# Changing a minibinder against a DUF1311 domain-containing protein

The target is a DUF1311 domain-containing protein from the Terrabacteria group of bacteria.

Target sequence: MKKFLYFILVLGLTTGVTGAKEAFEHPVDIQESACKTGTQNLDEWTKCTLKAARAWNSEVDKYYSLLYKKLSGDAKTALYDNQKYWNLYKNNEYKVIDSLQDKNNDTKERAVFRAVQKRDLIKTRAKSLRLYYIQTFPDDEHEKIEINNNQSGFQLDPMLQRGLRWLGF

The starting design is a helical minibinder of 67 residues: MTFAEKLEILIEQIKAETGTLEQLQLAGRAHRPAILARVSDPEDRRTVRELFGEVDAEVEAQMAAQQ

Predicted structure:
């Protein structure tokens, strides 16, 4: 046991150092963490997660609008069509998430996982649009990524998924 | 590998991936109920409660020391 544990710890430390997460702390993530820290109730965790999804959707709308206002011609048309199809994709992905869960075995924990999947879908899009904006208009009023030394790199939902898979779930 | 050994490794992984006491506390409190919802063996359930209880106690002690 101790030799095997040392071997795994060494590999884990090496992997952790090599894969050290880039420090990025967004206010939406900070607010979600604060909401969840105040409770152990899984129903409240679901609510915290869905609130974060709505906040990320506001971020999507923000960066889409910033890009749309400044783009012209073919790029503007491409962005418009891309956003239209992303909204359709999002709505259908929500249906998949809700439909693939076993309704006869739906636990509060599974409800948290569905909310996490939805939140991550929106968060990923918001980050992509922000990246397009800062790369395309680097001299514009640039919104810096806020880095919180106390919360840098923390991503609860992927960590939980990896942990459950590690245990065989 | 035993379930207890897997839990010990998981906890070390959680500690390595969290940068603050608040993050570690949140991670521990998220994992505990999620794991307990999937584990039926009474001894394994006791191990989950013990190990994540130790994480909570360690975090609370360090937070108190910062005051």
């Amino acid at each position: 046991m101790k030799k095997f544990l040392y071997f795994i710890l060494v590999l884990g430390l090496t992997t952790g150092v090599t894969g050290a997460k880039e420090a990025f702390e967004h206010p939406v993530d900070i607010q979600e963490s604060a909401c969840k820290t105040g409770t152990q109730n899984l129903d409240e965790w679901t609510k915290c997660t869905l609130k974060a999804a709505r906040a990320w959707n506001s971020e999507v709308d923000k960066y889409y609008s910033l890009l749309y206002k400044k783009l012209s011609g073919d790029a503007k048309t491409a962005l418009y069509d891309n956003q239209k199809y992303w909204n359709l994709y999002k709505n259908n992905e929500y249906k998949v998430i809700d439909s693939l869960q076993d309704k006869n075995n739906d636990t509060k924990e599974r409800a948290v996982f569905r909310a996490v999947q939805k939140r991550d879908l929106i968060k990923t899009r918001a980050k992509s649009l922000r990246l397009y904006y800062i790369q395309t208009f680097p001299d514009d009023e640039h919104e810096k990524i806020e880095i919180n030394n106390n919360q840098s790199g923390f991503q609860l939902d992927p960590m939980l998924q990896r942990g459950l898979r590690w245990l065989g779930f | 590998m035993t379930f207890a050994e897997k839990l010990e490794i998981l906890i070390e992984q959680i500690k390595a991936e969290t940068g603050t006491l608040e993050q570690l506390q949140l991670a521990g409190r998220a994992h505990r109920p999620a794991i307990l919802a999937r584990v039926s063996d009474p001894e394994d359930r006791r191990t989950v409660r013990e190990l994540f209880g130790e994480v909570d106690a360690e975090v609370e002690a360090q937070m108190a020391a910062q005051q």

The starting site is a largely hydrophobic stretch at the target's C-terminus, from Phe154 to Phe169, which the binder covers mainly with its first two helices. All structures and binding effects here are predicted by computer, not measured in a laboratory. Each step changes the current lead, initially the starting design, and is compared with it.

## Step 1: H31L

The binder's His31, in helix 2, rests against the target's Met159 and Leu160. Does H31L reduce binding?

Yes, it is predicted to, and the change is dropped. The variant cannot be placed reliably on the target. Leucine suits greasy neighbors in principle, but a flat ring may fit this spot better than a branched chain.

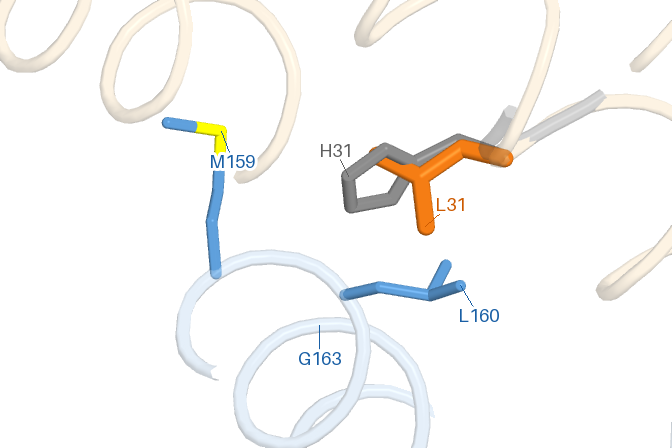
H31L near the target's Met159, Leu160 and Gly163, with the old side chain gray, the new one orange and target residues blue. Each close-up shows one of several predicted models, with close polar atoms joined by dashes; the description keeps to bonds found in a majority of the models.

## Step 2: L10F

In binder helix 1, Leu10 lies against the target's Gly163 and Leu167. Would you keep the L10F variant or drop it?

Drop it; predicted binding suffers, and no dependable binding arrangement emerges. Glycine lets a neighboring helix come very close, so phenylalanine may be too bulky here.

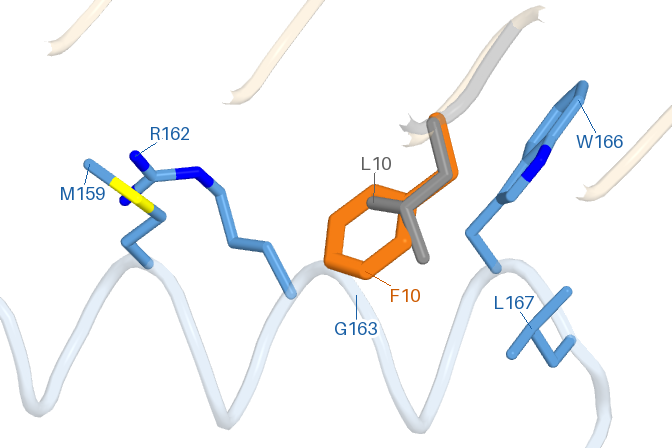
L10F beside the target's Gly163, Trp166 and Leu167.

## Step 3: L26M

The binder's Leu26, in helix 2, touches the target's Leu156. Before I put L26M on the order sheet, does it hurt binding?

No, it is essentially neutral in the prediction, and the current lead stays. The binder moves, Met26 finds no lasting partner, and binder Thr18 loses the target's Met159. The Leu156 contact seems dispensable.

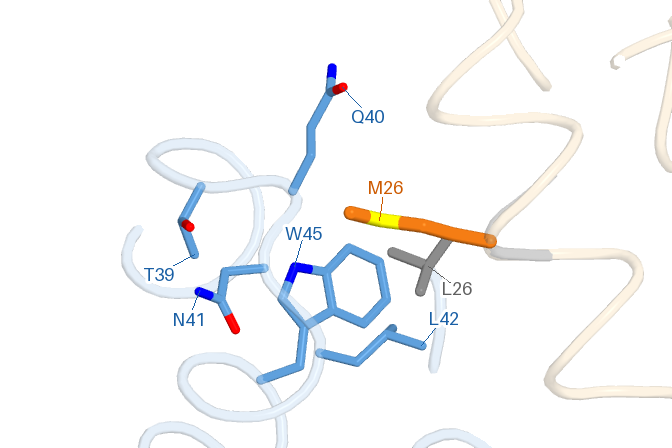
L26M with the target's Gln40, Leu42 and Trp45.

## Step 4: Q23A

Gln23, also in binder helix 2, leans on the target's Phe154. Does Q23A reduce binding?

No, modelled binding holds, though without a gain the change is left behind. The binder sits differently and the small Ala23 makes no consistent contact, suggesting that the glutamine contributes little.

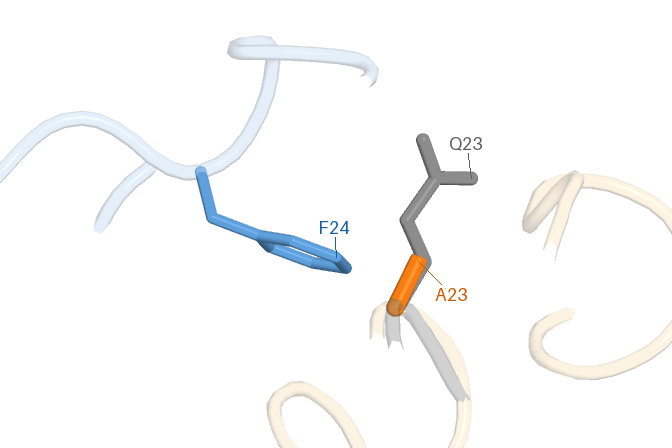
Q23A with the target's Phe24.

## Step 5: E17N

Glu17, in binder helix 1, forms a salt bridge with the target's Arg162. Would you keep E17N or drop it?

Either way; computed binding doesn't shift, so Glu17 stays. Uncharged Asn17 only grazes the target's Phe154 and Met159 as the binder resettles. The salt bridge is apparently not essential.

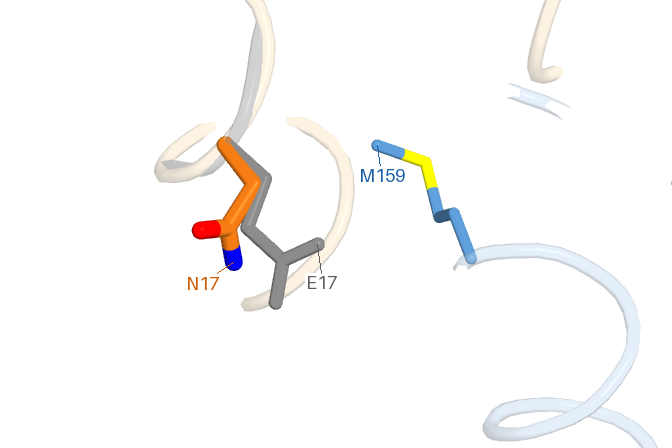
E17N near the target's Met159.

## Step 6: E8T

The binder's Glu8, in helix 1, has no regular partner on the target. Would ordering E8T cost any binding?

No, it is predicted to be about neutral, and it is not adopted. The binder moves somewhat, but Thr8 also stays clear of the target, which probably explains the indifference.

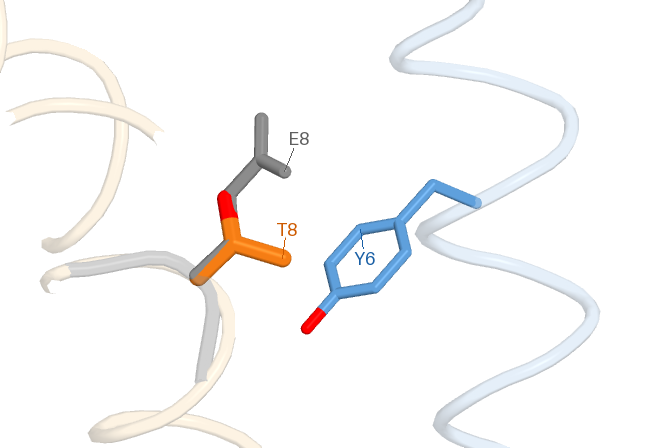
E8T with the target's Tyr6.

## Step 7: E17D

This change shortens binder Glu17, the partner of the target's Arg162, while keeping its charge. Does E17D reduce binding?

No, predicted binding holds, and the current lead is unchanged. In a shifted arrangement, Asp17 just brushes Arg162. As with asparagine, giving up the salt bridge seems to cost little.

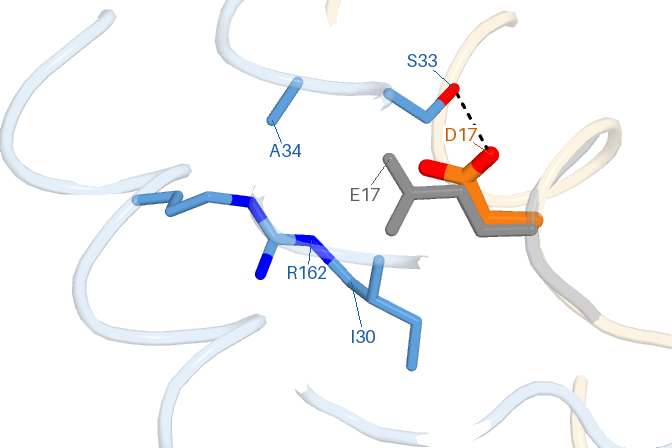
E17D with the target's Ile30, Ser33, Ala34 and Arg162.

## Step 8: L26I and A30Q

Leu26 and Ala30, a turn apart in binder helix 2, both touch the target's Leu156. Would you keep a variant with L26I and A30Q?

Drop it; modelled binding suffers, and the complex becomes too uncertain to read contacts from. Isoleucine is less comfortable in a helix than leucine, and glutamine may crowd the alanine's space, but neither can be blamed alone.

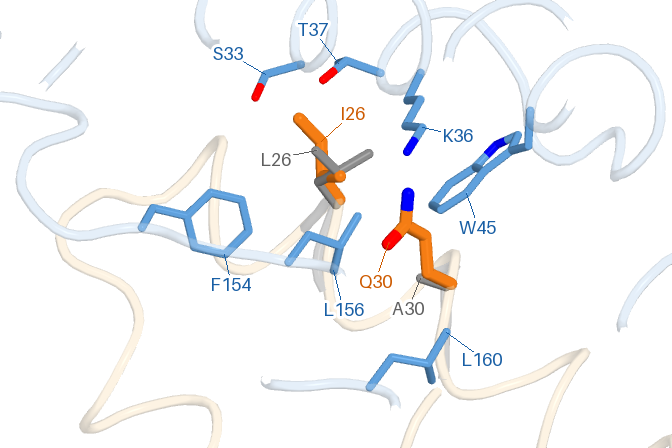
L26I and A30Q near the target's Phe154, Leu156 and Leu160.

## Step 9: E5F

Glu5, in binder helix 1, makes no sustained contact with the target. Before E5F goes on the order sheet, does it hurt binding?

No, it is computed to be roughly neutral, and Glu5 remains. The binder shifts and Phe5 meets the target's Glu109. A charged side chain is probably an unrewarding partner for a hydrophobic ring.

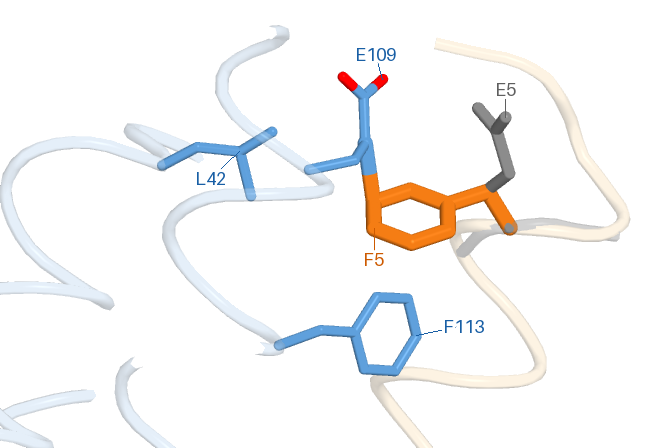
E5F with the target's Leu42, Glu109 and Phe113.

## Step 10: L7M

The binder's Leu7, in helix 1, nestles against the target's Leu167. Does L7M reduce binding?

No, binding is expected to hold, and the current lead stands. Met7 still reaches Leu167 although the binder lies differently, so either hydrophobic chain seems to serve.

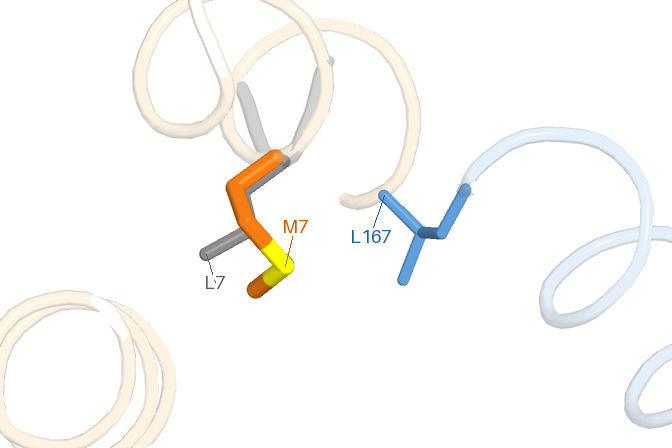
L7M beside the target's Leu167.

## Step 11: H31F

Binder His31 still sits against the target's Met159 and Leu160. Would you keep or drop H31F?

Either way; predicted binding is about level, so His31 stays. With some movement of the binder, Phe31 keeps those partners and adds the target's Gly163. Given the leucine result, a flat ring may matter more here than histidine's polar atoms.

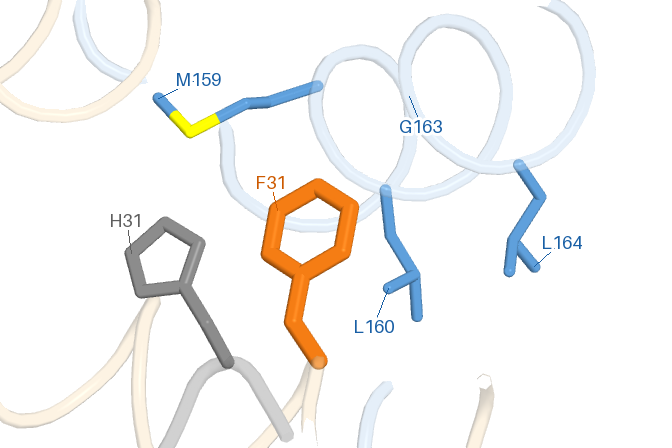
H31F among the target's Met159, Leu160, Gly163 and Leu164.

## Step 12: M1N and E8M

The binder's N-terminal Met1 touches the target's Trp166, while its Glu8 is unengaged. Before I order M1N with E8M, does the pair hurt binding?

No, it is essentially neutral in the model, and neither change is kept. The binder shifts, and neither new residue holds on to the target. Met1 may be expendable because binder Lys6 and Ile9 also cover Trp166 in the current lead.

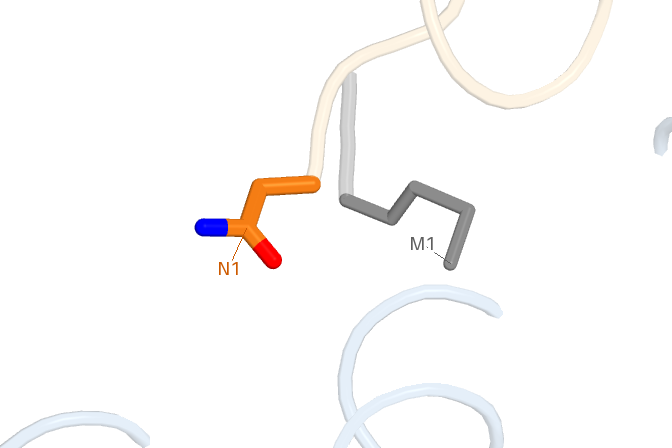
M1N, with no target residue close enough to be drawn.

## Step 13: Q23E and P33M

In binder helix 2, Gln23 touches the target's Phe154 and Pro33 has no stable partner. Does combining Q23E and P33M reduce binding?

No, it increases predicted binding, and this variant becomes the current lead. The binder adopts a different orientation. Glu23 makes no lasting contact, while Met33 settles among the target's Tyr64, Tyr80, Gln83 and Lys84, on helices far in sequence from the starting site.

Methionine can mold itself to aromatic rings, and removing proline restores a backbone hydrogen-bond donor to the helix. That makes P33M the likelier contributor, but the two changes are not tested apart.

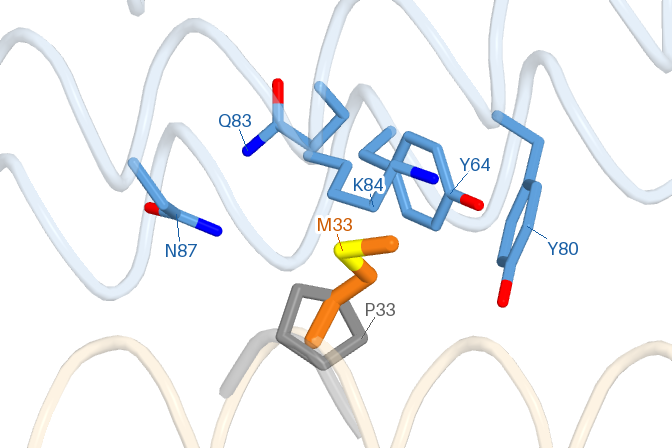
P33M among the target's Tyr64, Tyr80, Gln83, Lys84 and Asn87.

## Step 14: E17D and L26W

In the current lead, binder Glu17 pairs with the target's Arg162, and binder Leu26 now lies against Ser65, Tyr68 and Lys69. Would you keep E17D with L26W?

Drop it; computed binding suffers. The binder is reoriented, with Asp17 keeping the salt bridge and touching Met159, while Trp26 has no steady partner. Tryptophan may be too large for leucine's place. E17D alone is neutral in step 7, but on a different lead, so the blame is uncertain.

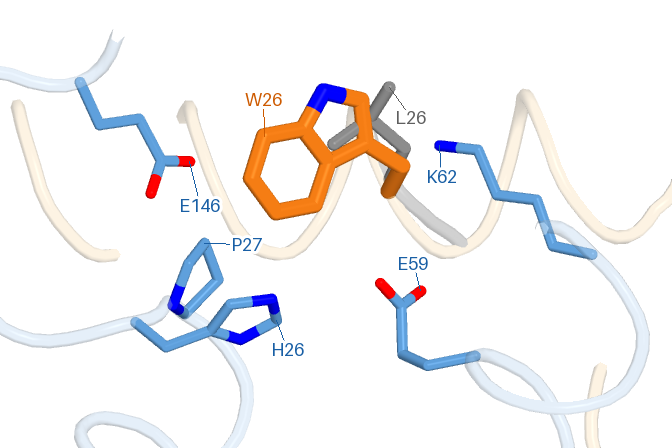
L26W with the target's His26, Pro27, Glu59, Lys62 and Glu146.

## Step 15: R32S

Arg32, in binder helix 2, hydrogen-bonds to the target's Tyr80. Before I put R32S on the order sheet, does it hurt binding?

No, it is actually predicted to help, and R32S joins the current lead. Ser32 itself stays off the target. Elsewhere, binder Met33 gains a backbone hydrogen bond to the target's Asn87, and binder Glu17 picks up Met159 as Thr18 loses it. Removing a long, positive side chain near the target's Lys84 may let the helix settle better.

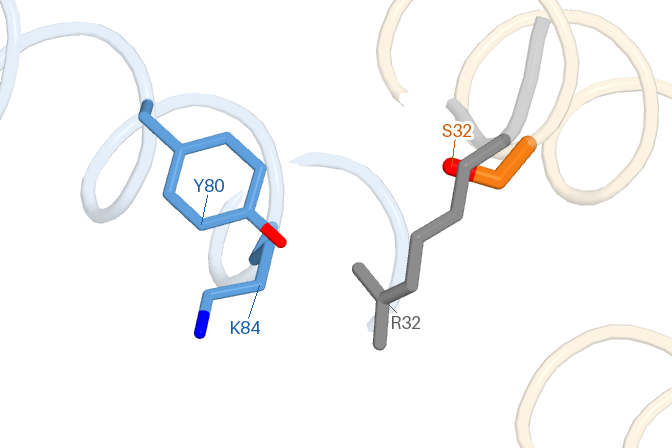
R32S near the target's Tyr80 and Lys84.

## Step 16: L26M

Binder Leu26 now rests on the target's Tyr68 and Lys69. Does L26M reduce binding in this setting?

No, it increases modelled binding and is carried forward. Met26 keeps the same partners, while binder Gln25 loses a hydrogen bond to Tyr68, so the contacts alone don't explain the gain. A slender, flexible chain may fit the ring and the lysine's carbon stem better. The same change is neutral in step 3, where position 26 has different surroundings.

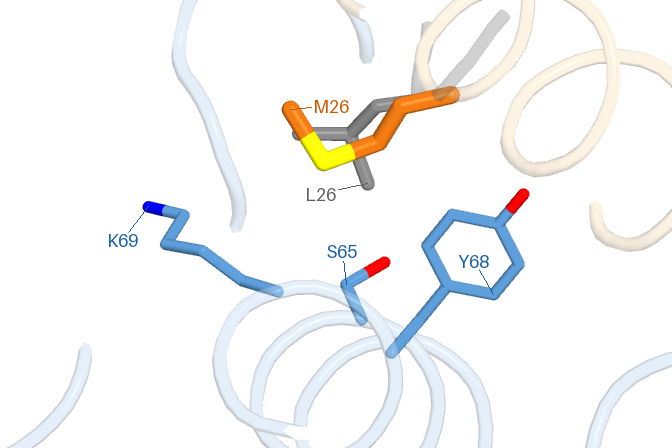
L26M beside the target's Ser65, Tyr68 and Lys69.

## Step 17: A27G and R29Q

In binder helix 2, Ala27 skims the target's Met159, while Arg29 lies along Tyr68 and Tyr80 and hydrogen-bonds to Tyr68. Would you keep A27G with R29Q?

Drop it; predicted binding suffers badly, and no trustworthy complex emerges. Glycine tends to loosen helices, and glutamine lacks arginine's reach and its positive charge, which suits aromatic rings. Either change, or both, could be responsible.

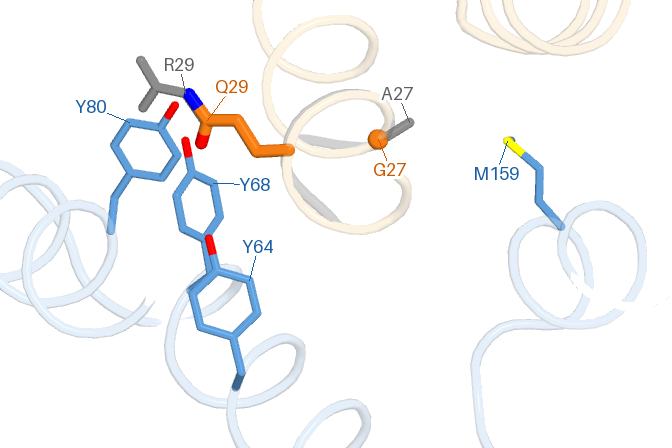
R29Q and A27G near the target's Tyr64, Tyr68, Tyr80 and Met159.

## What the target wants from a binder

The best design overall comes from step 16 and carries Q23E, L26M, R32S and P33M. It is predicted to bind far better than the starting design, with a confidently modelled interface.

Final sequence: MTFAEKLEILIEQIKAETGTLEELQMAGRAHSMAILARVSDPEDRRTVRELFGEVDAEVEAQMAAQQ

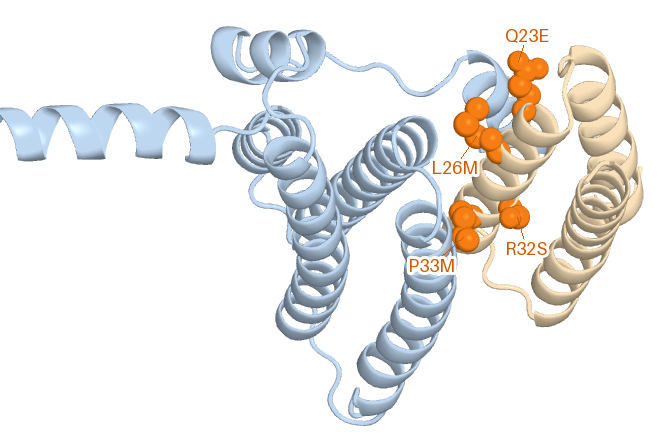
The whole final complex, with the target pale blue, the binder pale orange and side chains that differ from the start as orange spheres.

The predictions favor a binder that spans two surfaces. The target's C-terminal stretch takes mostly hydrophobic side chains: binder Leu7, Leu10 and Ile35 against Leu167, Ile9 against Trp166, Ile14 against Met159, and Ala34 against Leu160 and Leu164. Position 10 does better with leucine than phenylalanine, and position 31 prefers a flat ring to leucine.

On the target's tyrosine-rich helices, the favored design places flexible methionines at binder positions 26 and 33, with Arg29 along Tyr68 and Tyr80 and a small serine at 32. Polar contacts complete the interface, including binder Glu22 with the target's Lys76 and binder Arg38 with Ser58 and Asp61, though these are not tested individually. Changes at binder positions 5, 8 and 17 make little predicted difference on the starting design.

The predictions argue against extra bulk opposite the target's Gly163 at binder position 10, leucine at 31 and arginine at 32. They also disfavor the pairs L26I with A30Q, E17D with L26W and, most strongly, A27G with R29Q.